Biochemist: The target is the CRISPR-associated endoribonuclease Cas2 from Actinomycetes.

Target sequence: MWCVVMFDLPVETKMERRAATQFRDLLLDQGFMMVQFSVYARYTPTLGGNRSSIEFIKKNIPAKGKVRILNLSDHQWTQSFHSYDSQIGNPNDGPTAPGALTLF

Starting minibinder: SREELFQAGATALVRLALRKMDRVESEDVQVGIVIIALQVMGKFAREFIRRGIDTPEAAQRLLAESERIMRREFDELLRAAAQ

Modelled complex:
């Protein structure tokens, strides 16, 4: 079971940018990993295994932030790696690996 | 910078997915929206690198392609869910 957090946070002011950075650091501290820009995920074998982390995240959403938290099955998660443009299922067409994101 | 261009495009794609999920009550459909968004964002990132994008005009063209594809996939998902 994958807990996926997708968000859009205000970053127009220095205070807003700091709050957004703190929220991303909070996600890392809770055992989430960055999958894409503004998309983080954490694996647990059970749905209930993410409950306390989800409650902590909800308490720390920056003002005017939009956050969606969804649970994906292992099968649904695997579908996220398939290229939507390819019928041959190229495994390199999945979500951006962390190393690829650090190239920016 | 190239990083700022990438982040602006990625932010736009996330916003499109979040707005779409706001208009859908079914959790199964919302999960489908997330899967599509991850696939399109992954392709956006790979194409951004492969094309060597470093101008706002090139970044906007890739973003427009990605948004069109994402909207098309959302429409197909919603049609299938309505059956």

Structural biologist: All the structures and binding effects we discuss are computed, not measured.

Biochemist: What does valine in place of Arg46, in binder helix 2, do?

Structural biologist: Predicted affinity falls sharply. Arg46 has no lasting target contact, and the variant cannot be placed reliably, so contacts don't explain the drop. The starting design remains our reference.

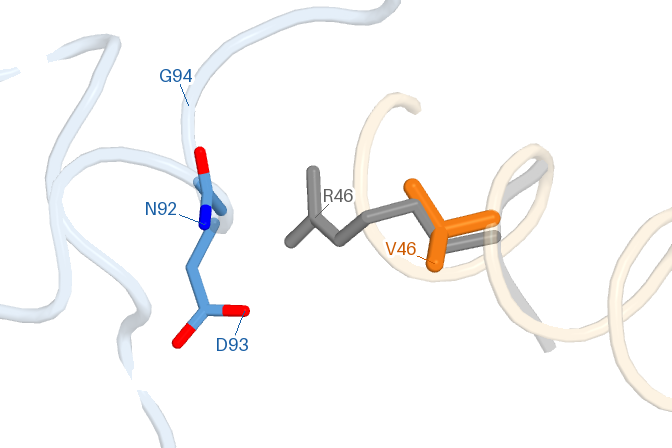
Valine in place of Arg46, overlaid on the reference pose near target Asn92, Asp93 and Gly94, with the old side chain gray, the new orange and target residues blue. Dashes in these pictures mark polar contacts in a single prediction; the text follows the consensus of the predictions, so the two can differ.

Biochemist: And leucine in place of Arg46?

Structural biologist: The predicted effect is neutral. Leucine grazes target Leu101, and binder Lys43 meets target Ile88. Arginine seems dispensable, so valine's problem may be its poor fit to helices.

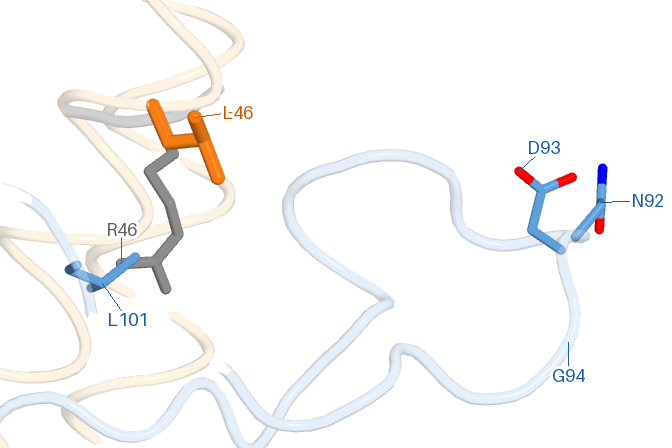
Leucine in place of Arg46, near target Asp93 and Leu101.

Biochemist: What about asparagine in place of Gly42, in the same helix?

Structural biologist: That is computed to be favorable. Glycine only brushes target Gln36, whereas asparagine hydrogen-bonds to it and rests against target Tyr84. A short amide seems to suit this gap, and the variant becomes the reference.

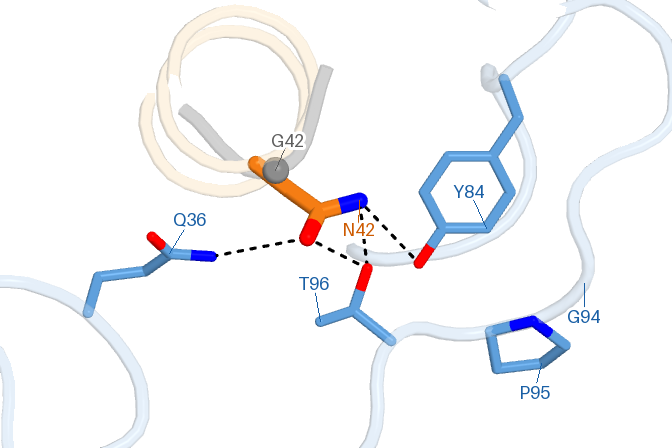
Asparagine in place of Gly42, near target Gln36 and Tyr84.

Biochemist: How about arginine in place of Val14, in helix 1, with valine in place of Glu47, in helix 2?

Structural biologist: The pair comes out far behind in the prediction, without a dependable pose. Val14 lies against target Met6, while Glu47 has no steady partner. Burying a charge or weakening a helix could be responsible; this round cannot separate them.

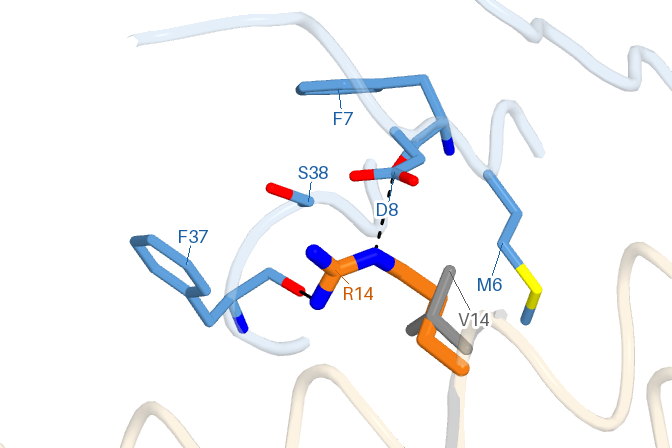
Arginine in place of Val14, near target Met6, Asp8 and Phe37.

Biochemist: And glutamine in place of Asn42?

Structural biologist: It is expected to reduce affinity. The hydrogen bond to target Gln36 and packing on Tyr84 give way to glancing contacts. The same amide, one carbon farther out, probably sits less well.

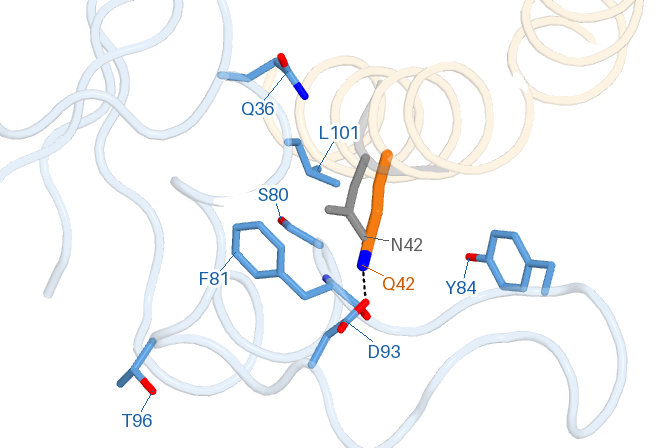
Glutamine in place of Asn42, near target Gln36, Ser80 and Phe81.

Biochemist: What about leucine in place of both Met21, in helix 1, and Asn42?

Structural biologist: The predicted effect is strongly negative. Leu21 keeps methionine's backbone hydrogen bond and packing with target Arg68. Leu42 trades target Gln36 and Tyr84 for Phe81 and Leu101, and binder Val14 and Leu38 lose hydrophobic contacts. Position 42 looks the likelier cause, but neither mutation is isolated.

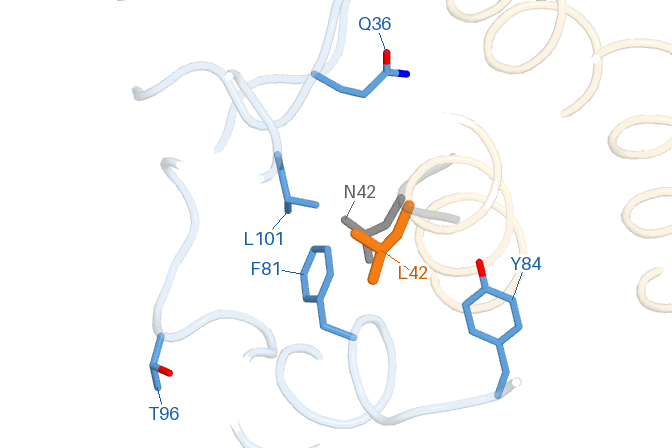
Leucine in place of Asn42, near target Gln36, Phe81 and Leu101.

Biochemist: And leucine in place of Gln39, in helix 2?

Structural biologist: Predicted affinity falls. Glutamine hydrogen-bonds to the backbone of target Gln79. Leucine lies against target Ser80 and Phe81, but its side chain cannot supply that bond, which may explain the loss.

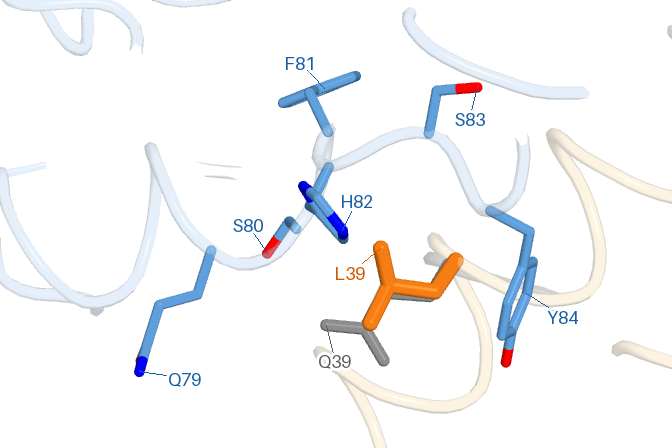
Leucine in place of Gln39, near target Gln79, Ser80 and Phe81.

Biochemist: How does phenylalanine in place of Ala10, in helix 1, fare?

Structural biologist: It is computed to be highly unfavorable. Alanine sits against target Phe37. The ring also reaches target Gln36, but binder Met41 loses target Val39, suggesting that bulk here disturbs a close fit.

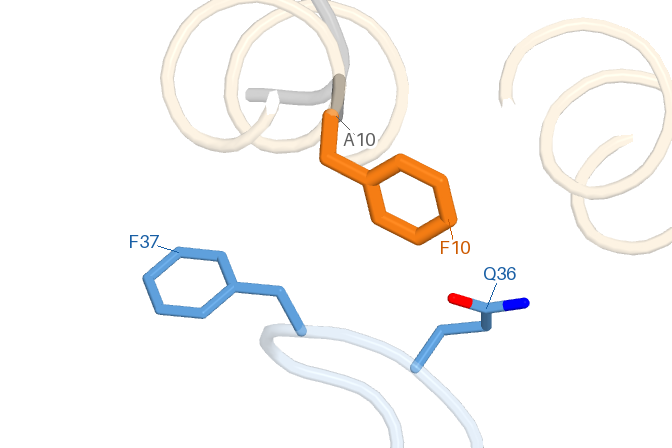
Phenylalanine in place of Ala10, near target Gln36 and Phe37.

Biochemist: And threonine in place of Gln7, a turn earlier?

Structural biologist: Predicted affinity holds steady. Both residues lean on target Phe37, so a shorter side chain apparently suffices. The reference keeps glutamine.

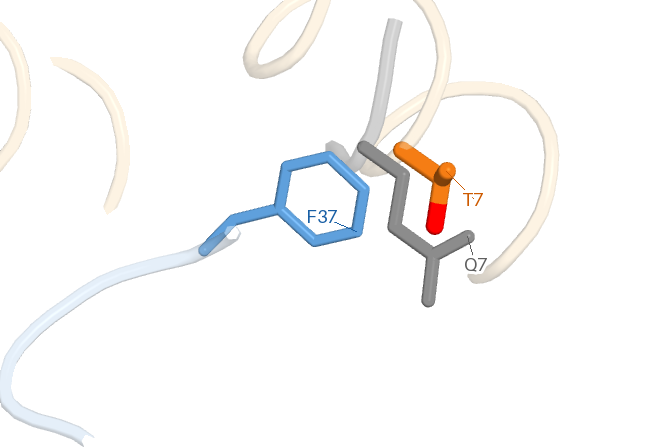
Threonine in place of Gln7, near target Phe37.

Biochemist: What about threonine in place of Arg72, in helix 3?

Structural biologist: It comes out level in the prediction. Neither residue consistently touches the target, and a new contact between binder Ile49 and target Leu101 brings no evident benefit.

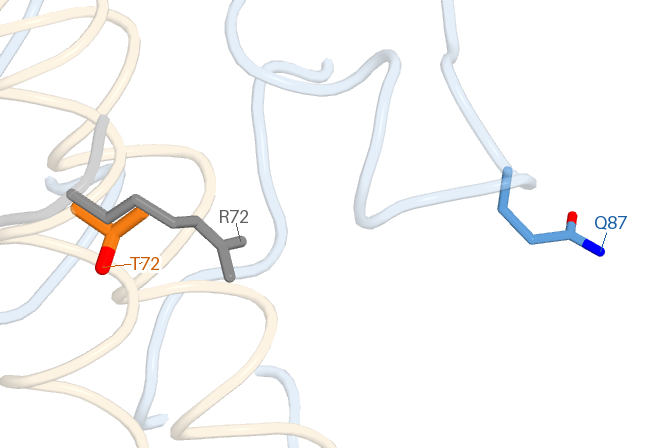
Threonine in place of Arg72, near target Gln87.

Biochemist: And phenylalanine in place of Ile35, in helix 2?

Structural biologist: That is expected to reduce affinity greatly. Isoleucine nestles against Gln76 and Gln79 on a target helix. Phenylalanine meets target Ser80 instead and the binder shifts, probably because the ring cannot fit the original space.

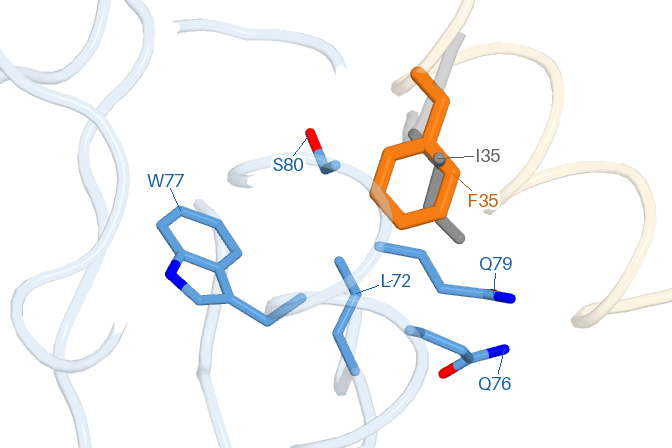
Phenylalanine in place of Ile35, near target Gln76, Gln79 and Ser80.

Biochemist: What does isoleucine in place of Leu62, in helix 3, do?

Structural biologist: The prediction is essentially unchanged. Both are similarly hydrophobic, and neither holds a target contact.

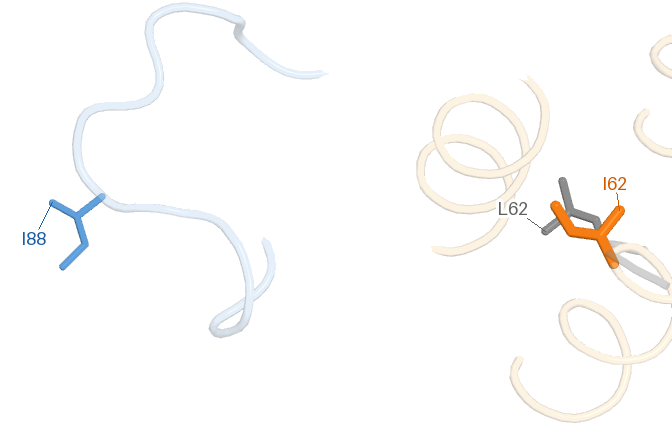
Isoleucine in place of Leu62, with target Ile88.

Biochemist: And arginine in place of Glu3, in helix 1?

Structural biologist: Predicted affinity rises sharply, making this the reference. Glutamate has no steady partner, whereas arginine lies against Leu103 in the target's tail. Binder Phe6 joins it there, and binder Gln7 hydrogen-bonds to the backbone of target Leu103 and Phe104, although Asn42 loses its bond to target Gln36. Removing a negative charge may help the target's C-terminus approach.

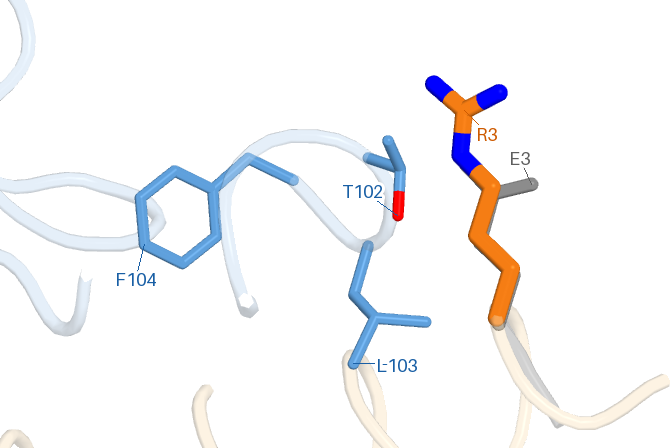
Arginine in place of Glu3, near target Leu103 and Phe104.

Biochemist: How about arginine in place of both Gln39 and Met41, in helix 2?

Structural biologist: Together they are computed to be very unfavorable. Arg39 keeps target Ser80 but loses the bond to Gln79. Arg41 hydrogen-bonds to target Gln36 but gives up Val39, and binder Asp22 loses its salt bridge to target Lys66. Long, charged side chains may fit poorly, though either mutation could dominate.

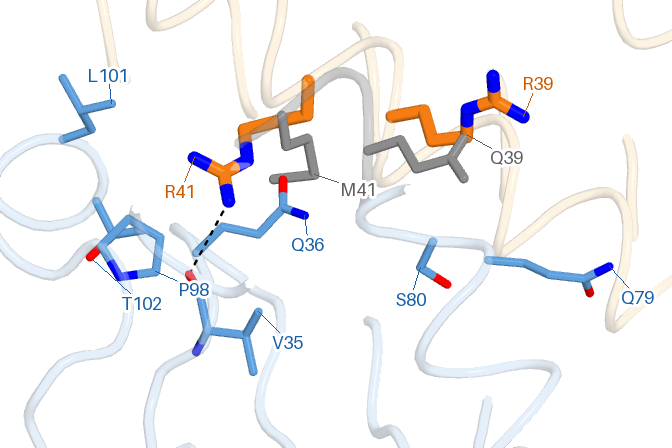
Arginine in place of Gln39 and Met41, near target Gln36, Gln79 and Ser80.

Biochemist: And arginine in place of Ile69, in helix 3?

Structural biologist: No real change in affinity is expected. Arginine preserves the packing on target Tyr84 and adds a hydrogen bond to its backbone, but binder Val40 lets go of that tyrosine. Gains and losses may cancel.

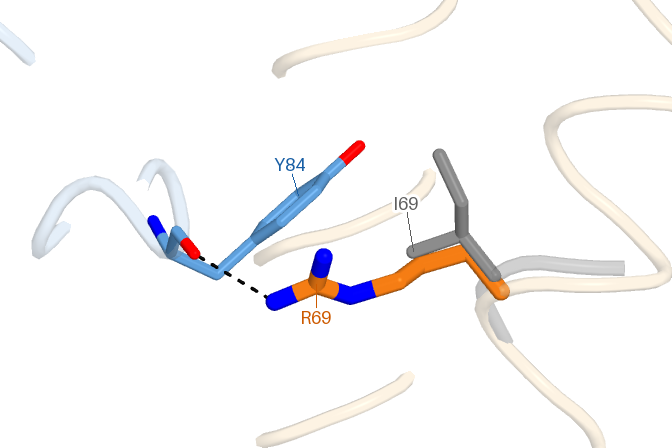
Arginine in place of Ile69, near target Tyr84.

Biochemist: What about phenylalanine in place of Met41?

Structural biologist: The predicted effect is negative. The ring keeps methionine's target partners, Gln36 and Val39, and adds Met6, but binder Gln7 loses its hydrogen bonds to the tail. Flexible methionine may be easier to accommodate.

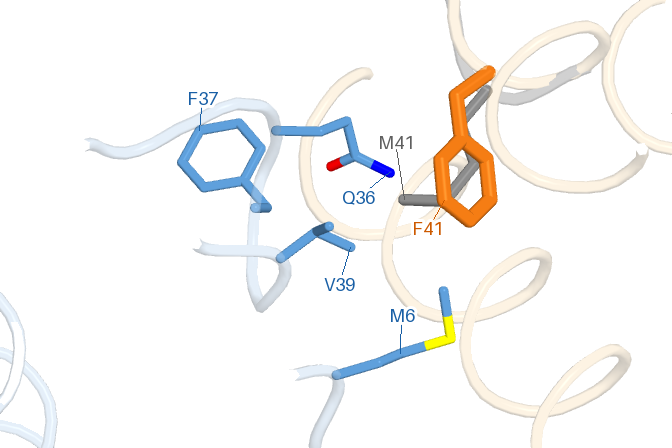
Phenylalanine in place of Met41, near target Met6, Gln36 and Val39.

Biochemist: And glutamate in place of Asp22, in helix 1, with serine in place of Ala37, in helix 2?

Structural biologist: The pair roughly ties with the reference in the prediction. Aspartate forms salt bridges with target Lys66 and Arg68, while glutamate retains only Lys66. Serine, like alanine, just skims target Met6. Neither mutation is kept.

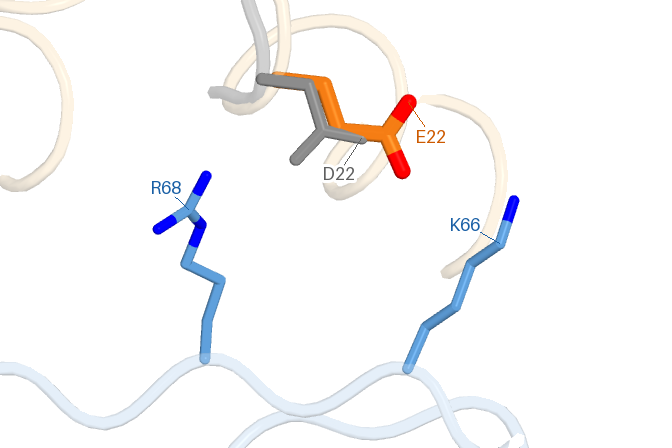
Glutamate in place of Asp22, near target Lys66 and Arg68.

Biochemist: How does tyrosine in place of Phe6, in helix 1, fare?

Structural biologist: It is computed to be neutral. Either ring rests on target Leu103 and Phe104, so the hydroxyl seems to add little.

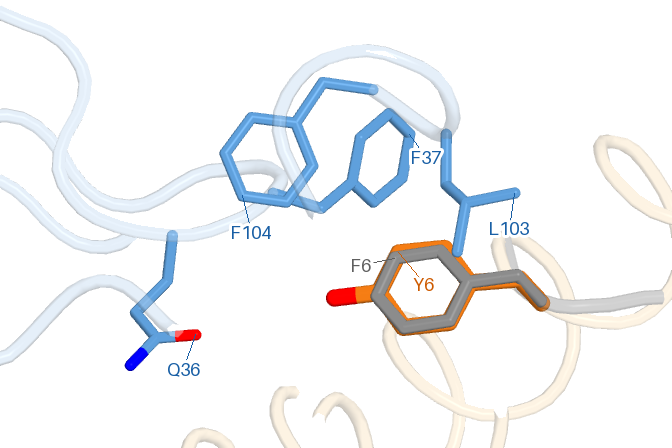
Tyrosine in place of Phe6, near target Leu103 and Phe104.

Biochemist: And serine in place of Arg3, with glutamine in place of Ala45, in helix 2?

Structural biologist: The pair is expected to enhance affinity and becomes the reference. Ala45 hardly reaches the target, whereas Gln45 hydrogen-bonds to target Gln36, as binder Asn42 does again. Ser3 gives up target Leu103 and only brushes Phe104. The bonds to Gln36 may outweigh the reduced tail contact, but neither mutation is assessed alone.

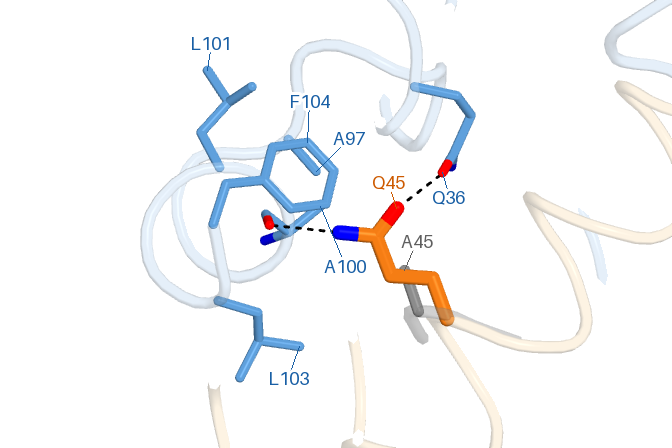
Glutamine in place of Ala45, near target Gln36, Ala97 and Ala100.

Biochemist: Which design ranks highest overall?

Structural biologist: That one, carrying Ser3, Asn42 and Gln45. It comes out far ahead of the start in the prediction, with a confidently modelled interface.

Final sequence: SRSELFQAGATALVRLALRKMDRVESEDVQVGIVIIALQVMNKFQREFIRRGIDTPEAAQRLLAESERIMRREFDELLRAAAQ

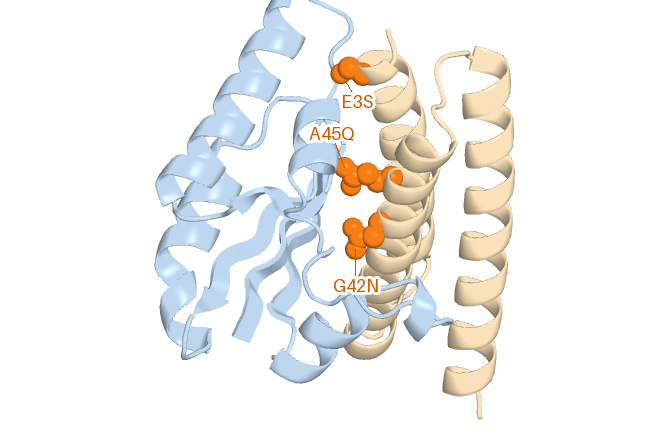
The final complex, with the target pale blue, the binder pale orange and side chains that differ from the start as orange spheres.

Biochemist: So what does this target want from a binder?

Structural biologist: The predictions favor a closely fitted hydrophobic center. Helix 1 sets small Ala10 against target Phe37, and Val14 and Leu18 against target Met6. Helix 2 supplies aliphatic Val31, Ile35 and Leu38 along the target's Gln76 to Ser80 helix, and flexible Met41 against target Val39.

Around that center, they favor matched polar groups: binder Arg15 opposite target Asp8, an acid at position 22 near target Lys66 and Arg68, glutamine at 39 for the target's Gln79 backbone, and Asn42 and Gln45 for target Gln36. Near the target's tail, the leading designs have arginine or serine at binder position 3 rather than glutamate.

They argue against phenylalanine at binder positions 10, 35 and 41, leucine at 39, glutamine at 42 and valine at 46. Arginine at 14, 39 or 41 also looks risky, though that evidence comes only from paired mutations.